# Reading substitutions in a minibinder against FdhD

The target is the sulfur carrier protein FdhD from Gammaproteobacteria, possibly a single domain of it. The site is a patch of strands and neighbouring loops, mixing hydrophobic, polar and charged side chains.

Target sequence: MIEMTASKIKGSSCVFAVNEKGQSIEIELVEERALTIYIDKKEIVTLMTMGSFPELLVLGYLKNQTFFETIGDIKVLQVDWQTNAAVIVSSKKNPNIEKLKARRTITSGCGQGTMFGNVVESLKEQVLAKRSIEQSVLYYLLNHFGQRNQVYKKAGAVHGCALCKGKEVLFFVEDVGRHNAVDTIAGHMWLKGIKGDDCVFYTTGRLTSEMVIKVAQMGVPILLSRSGATKMGFELACEFGVTLISRAKGQHFQVLNGAERIVFDVTA

Starting binder, a helical protein of 76 residues: MTMAEKIRSYVEKHRSEFNDEEYKVLLGVMYVAIQLIEENEKAYTKLIKYRSRKYPRLSEDFLFNLSEQILKKLNQ

The predicted pose of the binder on its target:
């Protein structure tokens, strides 16, 4: 059992602006906070986050970046907003932490947030669950997220992600970074022991190679987005067996991979 | 012994001096302080001053001394 804090912090603040009519209006701006991760006295990375679920974000980051194979190797996870620190104490010294830290520093300097080589190779060998989803369930979820997204669409500063089982939204997360929202869901799944094999992952963001890789790492067979996909995201979805549903909004969607898993139950 | 077990063992020596809430805070402060003391001295100092202000029975001198003592043993 991890000795873990619960350090949820306010994710937005109100400020005053002047509109085009010269009127003072109150608007809500999302927060952006630094959170520096330390593992066993080694500084690893600094994430910029809203701070909605910082412990889950850190767990998911550690899992998706493969710093730990099992959650039982993490003994302490504490977030302290006074110092903007997330500290991890592991069950034993890991001689590979310096190598993993070096890889993250180099790749982050290139503007990417994921390991590529070995993770992609192992994902090619995995077998994702073959799950069907009804068109009516897709429309239900899209309507639900459409209503939710209206609250934040004028801000334009956040990315939303959700883990769903049928019509049930198990967990919904927003963050300023698209990878943070995904990692927070991954952390939730890891902590709760959710395998993802009967789930749908929803995102507001583009279906890039990194998004597809992370969703496959989480064991989720169906990836749904209101946005489009990149070609590499599409190719990896085909290789990993991820059902890829893009440009999904209202009563419209495009199934780029896994169309045989869609049950078209919405007809007259 | 793991780093977590070593930190806990040093903090446990003070268990009887503090109530349950104070002890939980002390243990948490030491976990964070040990990670910061060599990486970010300003954050380390800020942590200890803030926690001591909020929990006066956890004096600054006590927190600085305990964290330095623990770090010394971990670095042996």
């Amino acid at each position: 059992m991890i000795e873990m804090t619960a350090s949820k912090i306010k994710g937005s603040s109100c400020v005053f602006a002047v509109n085009e009519k010269g009127q003072s209006i109150e608007i809500e701006l999302v927060e952006e906070r630094a959170l520096t991760i330390y593992i066993d006295k080694k500084e690893i990375v600094t994430l910029m986050t809203m701070g909605s679920f910082p412990e889950l974000l850190v767990l998911g980051y550690l899992k998706n970046q493969t710093f730990f194979e099992t959650i039982g190797d993490i003994k302490v996870l504490q977030v302290d907003w006074q110092t903007n620190a997330a500290v991890i104490v592991s069950s034993k010294k890991n001689p590979n932490i310096e190598k993993l830290k070096a890889r993250r520093t180099i790749t982050s300097g290139c503007g990417q947030g994921t390991m590529f080589g070995n993770v992609v190779e192992s994902l090619k060998e995995q077998v994702l669950a073959k799950r069907s989803i009804e068109q009516s369930v897709l429309y239900y979820l899209l309507n639900h997220f459409g209503q939710r997204n209206q609250v934040y669409k004028k801000a334009g500063a956040v990315h939303g992600c959700a883990l769903c089982k049928g019509k049930e939204v198990l967990f919904f997360v927003e963050d300023v970074g698209r990878h943070n929202a995904v990692d927070t869901i991954a952390g939730h799944m890891w902590l709760k022991g959710i395998k993802g094999d009967d789930c749908v992952f929803y995102t507001t963001g583009r279906l890039t190679s990194e998004m597809v890789i992370k969703v496959a790492q989480m064991g989720v067979p169906i990836l749904l987005s209101r946005s489009g996909a990149t070609k590499m995201g599409f190719e990896l979805a085909c290789e990993f067996g991820v059902t890829l549903i893009s440009r999904a909004k209202g009563q419209h969607f495009q199934v780029l991979n896994g169309a045989e898993r869609i049950v078209f139950d919405v007809t007259a | 012994m793991t780093m977590a077990e070593k930190i806990r063992s040093y903090v446990e020596k003070h268990r009887s001096e503090f109530n349950d809430e104070e002890y939980k805070v002390l243990l948490g402060v030491m976990y964070v302080a040990i990670q910061l003391i060599e990486e970010n001295e300003k954050a380390y100092t800020k942590l200890i001053k803030y926690r001591s202000r909020k929990y006066p029975r956890l004096s600054e001198d006590f927190l600085f001394n305990l964290s330095e003592q623990i770090l010394k043993k971990l670095n042996q």

Every structure and outcome here is computed, and none is measured. Each variant is compared with the reference, the best design so far, and substitutions are always in the binder.

## Arg51 to Tyr

Problem: Arg51, in helix 3, forms a salt bridge with target Asp80. What happens with Tyr here?

Solution: Predicted affinity is higher, and this variant becomes the reference. Tyr51 hydrogen-bonds to target Asp80 and lies against Gln82, while the backbone of binder Gly28 gains a hydrogen bond to target Gln78. The ring probably adds packing while its hydroxyl keeps the acid partnered.

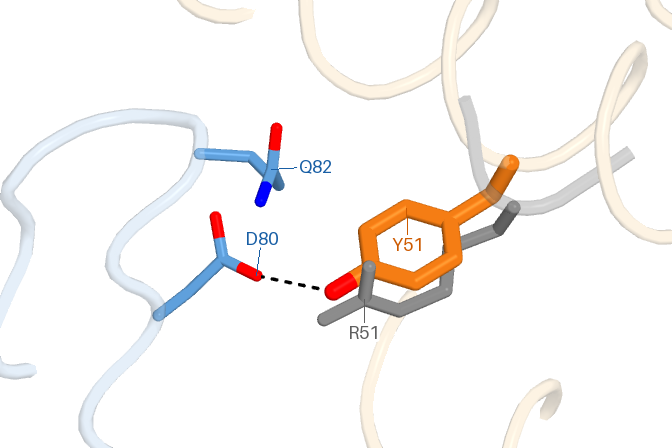
Arg51 to Tyr near target Asp80 and Gln82, with the old side chain gray, the new one orange and target residues blue. Dashes in these pictures mark polar contacts in a single prediction; the discussion ignores those that don't recur across predictions.

## Ala4 to Gly

Problem: Ala4, in helix 1, grazes target Lys75, Val76 and Val89. Does its methyl group matter?

Solution: The prediction is essentially unchanged, so Ala4 stays. Gly4 brushes only target Val89, and binder Gly28 loses its hydrogen bond. Neither that bond nor the methyl seems to contribute much.

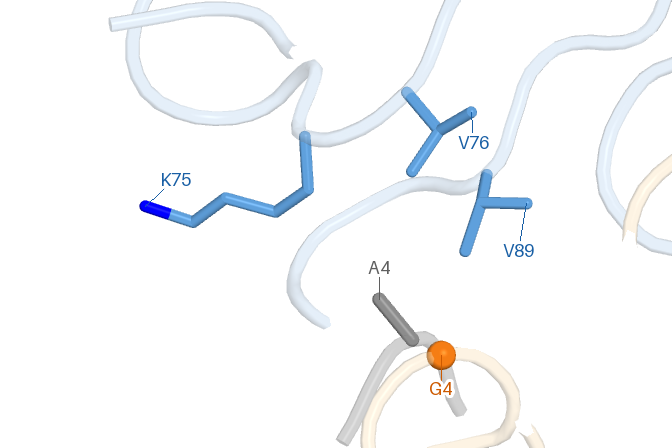
Ala4 to Gly near target Lys75, Val76 and Val89.

## Gln35 to Ala, Leu36 to Met, Glu38 to Met

Problem: In helix 2, Gln35 contacts target Tyr38, Asp40 and Val87 and hydrogen-bonds to the backbone of Asp40, Lys41 and Ile88. Leu36 meets target Tyr38 and Thr83, and Glu38 skims target Lys41. How do Ala, Met and Met fare in their places?

Solution: The variant comes out far behind in the prediction and is dropped. It has no reliable placement on the target, and no single substitution can be blamed.

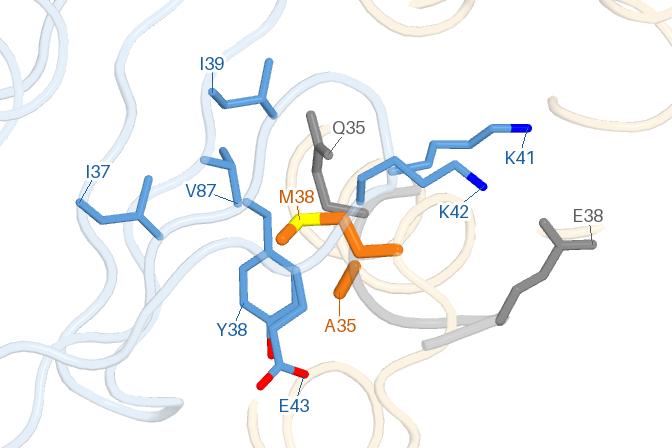
Gln35 to Ala and Glu38 to Met, overlaid on the reference pose near target Tyr38, Lys41, Glu43 and Val87.

## Leu36 to Ile

Problem: Leu36 rests against target Tyr38 and Thr83. What does its isomer Ile do?

Solution: This is a predicted loss, so Leu36 stays. Ile36 keeps target Tyr38 but loses Thr83, and the hydrogen bond from binder Gly28 disappears. Branching closer to the backbone probably fits this space less well.

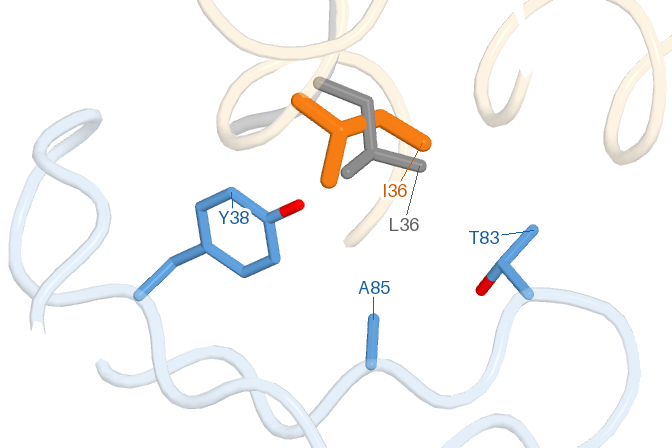
Leu36 to Ile near target Tyr38, Thr83 and Ala85.

## Tyr50 to Arg

Problem: Tyr50, in helix 3, lies against target Gln82. How does Arg compare?

Solution: Arg is far inferior by the score and is not kept. The model finds no dependable binding arrangement. A flexible, charged chain may be unable to replace the ring's flat packing surface.

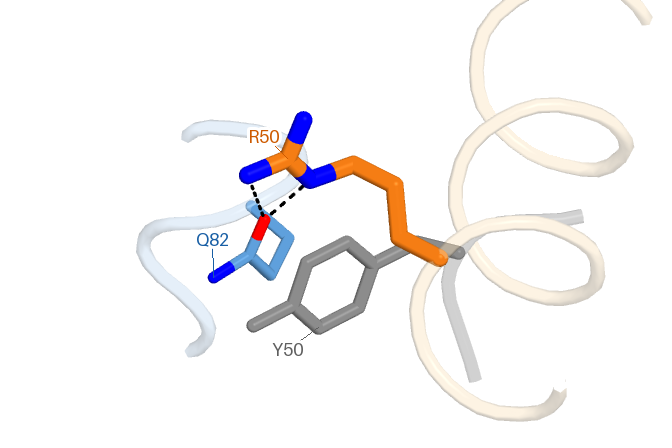
Tyr50 to Arg near target Gln82.

## Arg8 to Pro, Tyr31 to Ala, Leu71 to Val

Problem: Arg8 in helix 1 forms a salt bridge with target Glu3. Tyr31 in helix 2 hydrogen-bonds to that same Glu3 and touches target Val76, while Leu71 in helix 4 grazes target Lys41. What follows from Pro, Ala and Val, respectively?

Solution: Predicted affinity is much lower, and the reference stands. Pro8 has no lasting target contact, Ala31 only brushes target Gln78 and Val87, and Val71 still grazes Lys41. Leaving target Glu3 unpartnered could be costly, as could proline in a helix, but the effects cannot be separated.

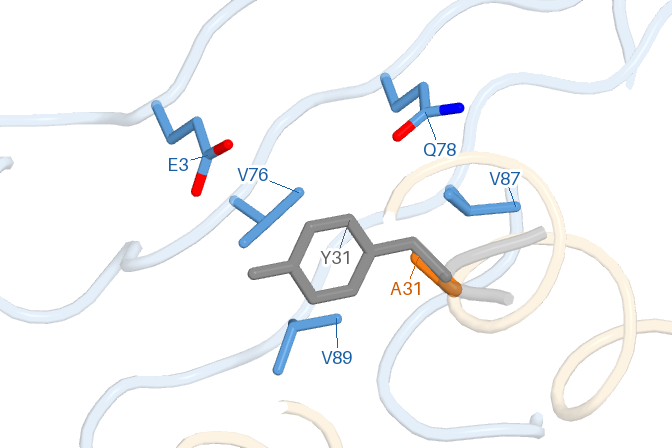
Tyr31 to Ala near target Glu3, Val76, Gln78, Val87 and Val89.

## Ala4 to Gly, Tyr31 to His, Glu39 to Arg

Problem: Ala4 lightly touches the target strands, and Tyr31 engages target Glu3 and Val76. Glu39, in helix 2, contacts target Lys41 and sits near the like-charged Glu43. What do Gly, His and Arg do together?

Solution: They bring a large predicted loss and are discarded. His31 keeps target Val76 but loses Glu3. Arg39 reaches target Tyr38 and the Lys41 backbone, yet now faces a like charge in target Lys42. Gly4 was neutral alone, so suspicion falls on the other substitutions, or on the combination.

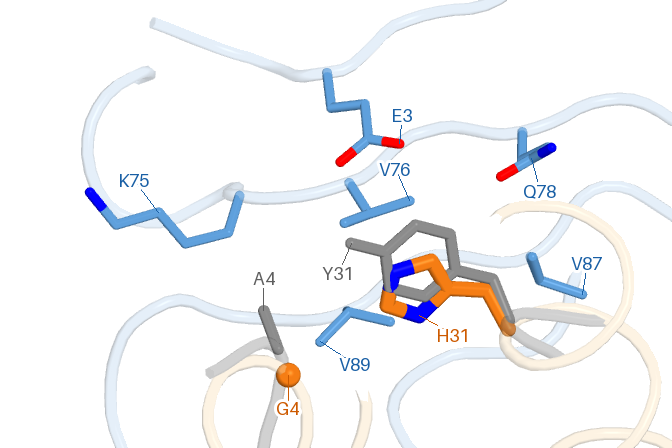
Tyr31 to His and Ala4 to Gly near target Glu3, Lys75, Val76 and Val89.

## Gln35 to Ser

Problem: Gln35 touches target Tyr38, Asp40 and Val87 and hydrogen-bonds to the nearby target backbone. What happens with the shorter Ser?

Solution: The variant comes out ahead in the prediction and becomes the reference. Ser35 retains only the contact with target Val87. Binder Tyr31 gains target Gln78 and binder Glu39 gains target Lys42, while binder Gly28, Val32 and Tyr51 give up contacts. A smaller residue may let the helix settle more comfortably, though the contacts alone do not explain the gain.

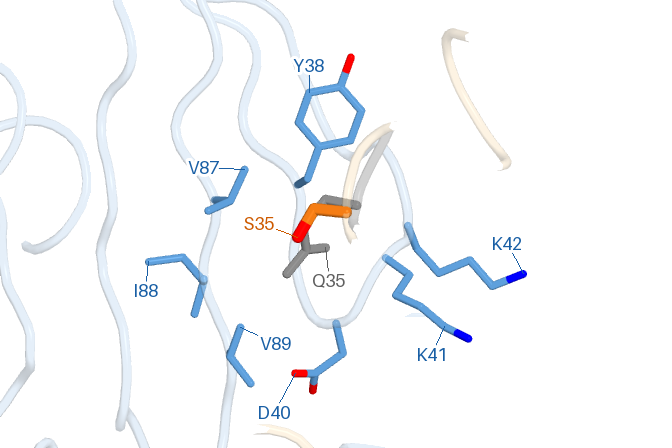
Gln35 to Ser near target Tyr38, Asp40, Lys41, Val87 and Ile88.

## Arg53 to Lys

Problem: Arg53, in helix 3, has no persistent target contact. Does Lys make a difference?

Solution: The two are about level by the score, and Arg53 stays. Lys53 also sits clear of the target and preserves the charge, which probably explains the tie.

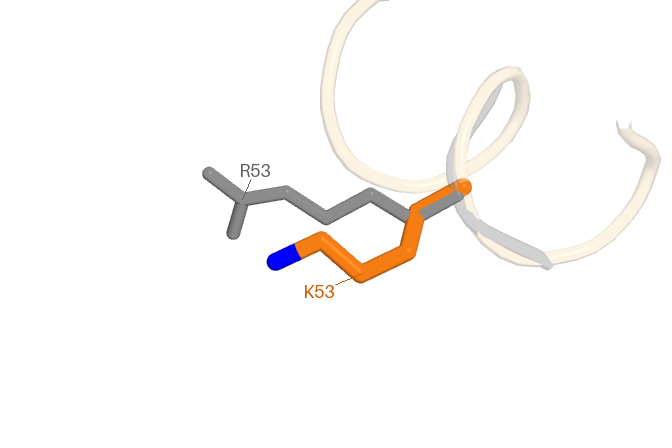
Arg53 to Lys, with no target residue close enough to draw.

## Ser67 to Ala

Problem: Ser67, in helix 4, also lacks a lasting target contact. What does removing its hydroxyl do?

Solution: Predicted affinity is far lower, so Ser67 stays. Ala67 makes no steady contact either, but the binder shifts on the target. The contacts offer no explanation; the serine may help arrange the binder's own helices.

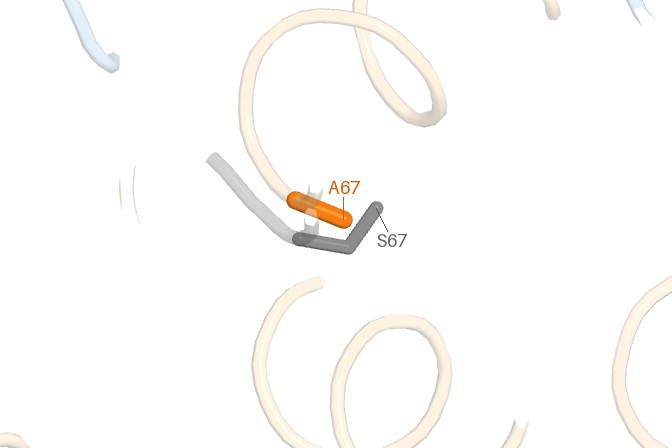
Ser67 to Ala, with the old binder overlaid on the new pose and no target residue close enough to draw.

## Leu36 to Trp

Problem: Leu36 sits against target Tyr38 and Thr83. How does the larger Trp fare?

Solution: It falls far behind in the prediction and is set aside, with no trustworthy placement of the binder. The indole is probably too bulky. Together with the Ile result, this suggests that shape matters here beyond hydrophobicity.

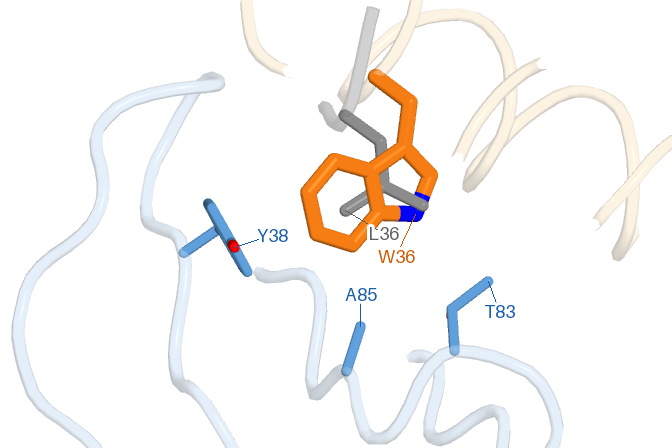
Leu36 to Trp near target Tyr38, Thr83 and Ala85.

## Met3 to Arg, Leu47 to Met, Tyr50 to Gln

Problem: Met3 in helix 1 contacts target Lys41 and Val89. In helix 3, Leu47 meets target Thr83 and Tyr50 meets target Gln82. What comes of Arg, Met and Gln at these positions?

Solution: The variant is much inferior by the score and is dropped. Its docking is too uncertain to read contacts from. Losing the Tyr50 ring again, or placing a positive charge near target Lys41, might contribute, but neither is isolated.

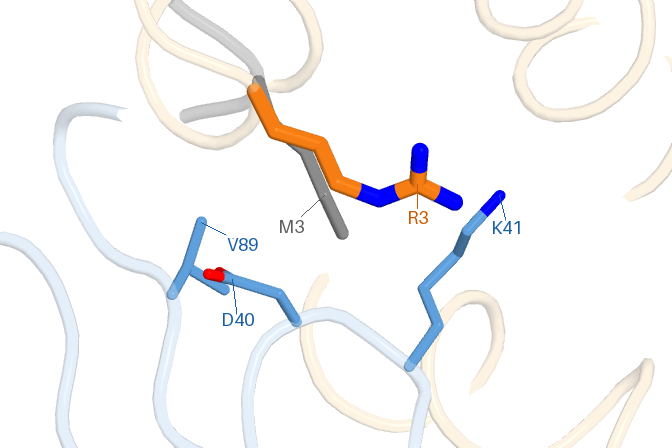
Met3 to Arg, overlaid on the reference pose near target Asp40, Lys41 and Val89.

## Lys6 to Val, Lys42 to Glu, Leu71 to Asn

Problem: Binder Lys6 in helix 1 and Lys42 in helix 3 make no steady target contact, and Leu71 skims target Lys41. What is the effect of Val, Glu and Asn, respectively?

Solution: The result is a predicted gain, and all three enter the reference. Val6 and Glu42 remain off the interface. Asn71 hydrogen-bonds to target Lys41, while binder Asn75 loses its bond to that lysine and binder Thr2 leaves target Ser91. An amide plausibly suits the lysine better than leucine does, but the credit belongs to the set.

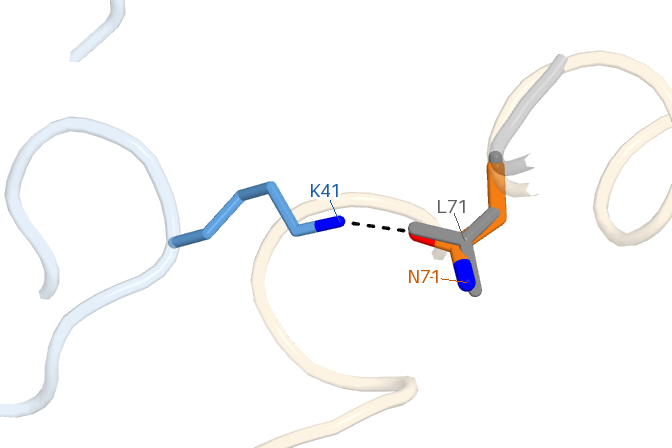
Leu71 to Asn near target Lys41.

## Asn40 to Glu

Problem: Binder Asn40, in the loop after helix 2, grazes target Tyr38. What does Glu do here?

Solution: Predicted affinity is lower, so Asn40 stays. Glu40 touches and hydrogen-bonds to target Tyr38, but approaches the negative target Glu43. Meanwhile binder Glu39 loses its contact with Tyr38 and its own closeness to Glu43. Repulsion and lost packing may outweigh the new bond.

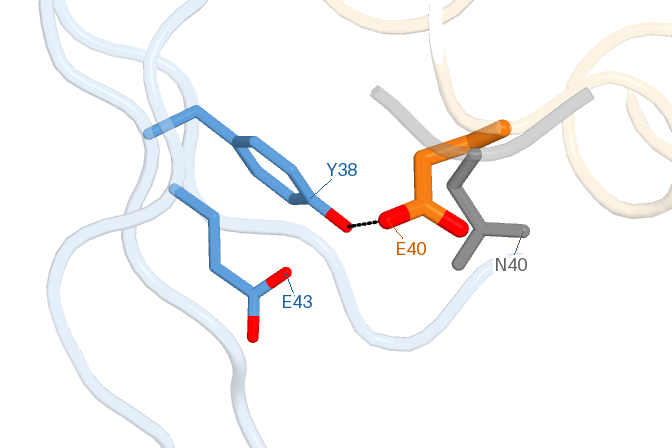
Asn40 to Glu near target Tyr38 and Glu43.

## Glu39 to Ile

Problem: Glu39 contacts target Tyr38 and Lys42, close to the like-charged target Glu43. How does uncharged Ile compare?

Solution: The prediction hardly moves, and Glu39 stays. Ile39 keeps both contacts without the like-charge pairing. That relief may be offset by losing attraction to target Lys42.

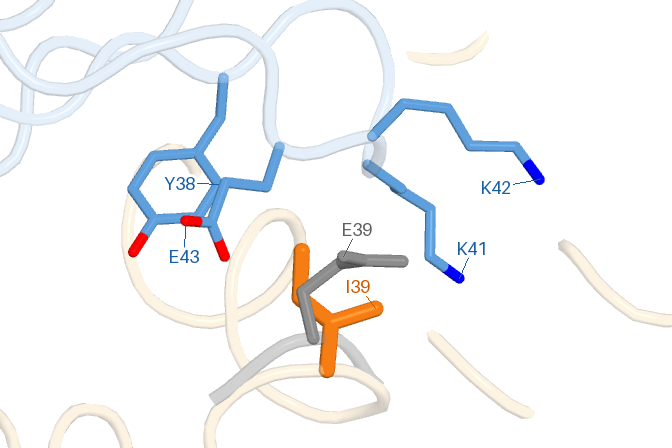
Glu39 to Ile near target Tyr38, Lys41, Lys42 and Glu43.

## The resulting design and its target

The best design carries Lys6 to Val, Gln35 to Ser, Lys42 to Glu, Arg51 to Tyr and Leu71 to Asn. It comes out far ahead of the start in the prediction, with a confidently modelled interface.

Final sequence: MTMAEVIRSYVEKHRSEFNDEEYKVLLGVMYVAISLIEENEEAYTKLIKYYSRKYPRLSEDFLFNLSEQINKKLNQ

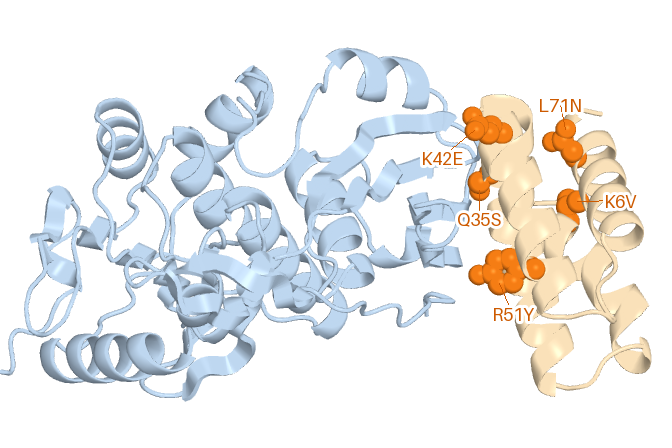
The final complex, with the target pale blue, the binder pale orange and side chains that differ from the start as orange spheres.

Along helix 2, the predictions favor a small Ser35 against target Val87, beside binder Val32, and the shape of Leu36 against target Tyr38 and Thr83. In helix 3, they favor Tyr50 against target Gln82 and Tyr51 hydrogen-bonding to target Asp80, with binder Ala43 and Leu47 covering target Thr83.

The favored design also partners the target's charges. Target Glu3 is met by binder Arg8 and Tyr31, and target Lys41 by binder Glu38 and Asn71, flanked by the hydrophobic Met3 and Ile34. Support for these is less direct, since none was varied alone.

The predictions tolerate Gly4, Ile39 and Lys53 as single changes to the binder. They disfavor Ile or Trp at position 36, Arg at 50, Glu at 40 near target Glu43, and Ala at 67, even though that position makes no steady contact with the target.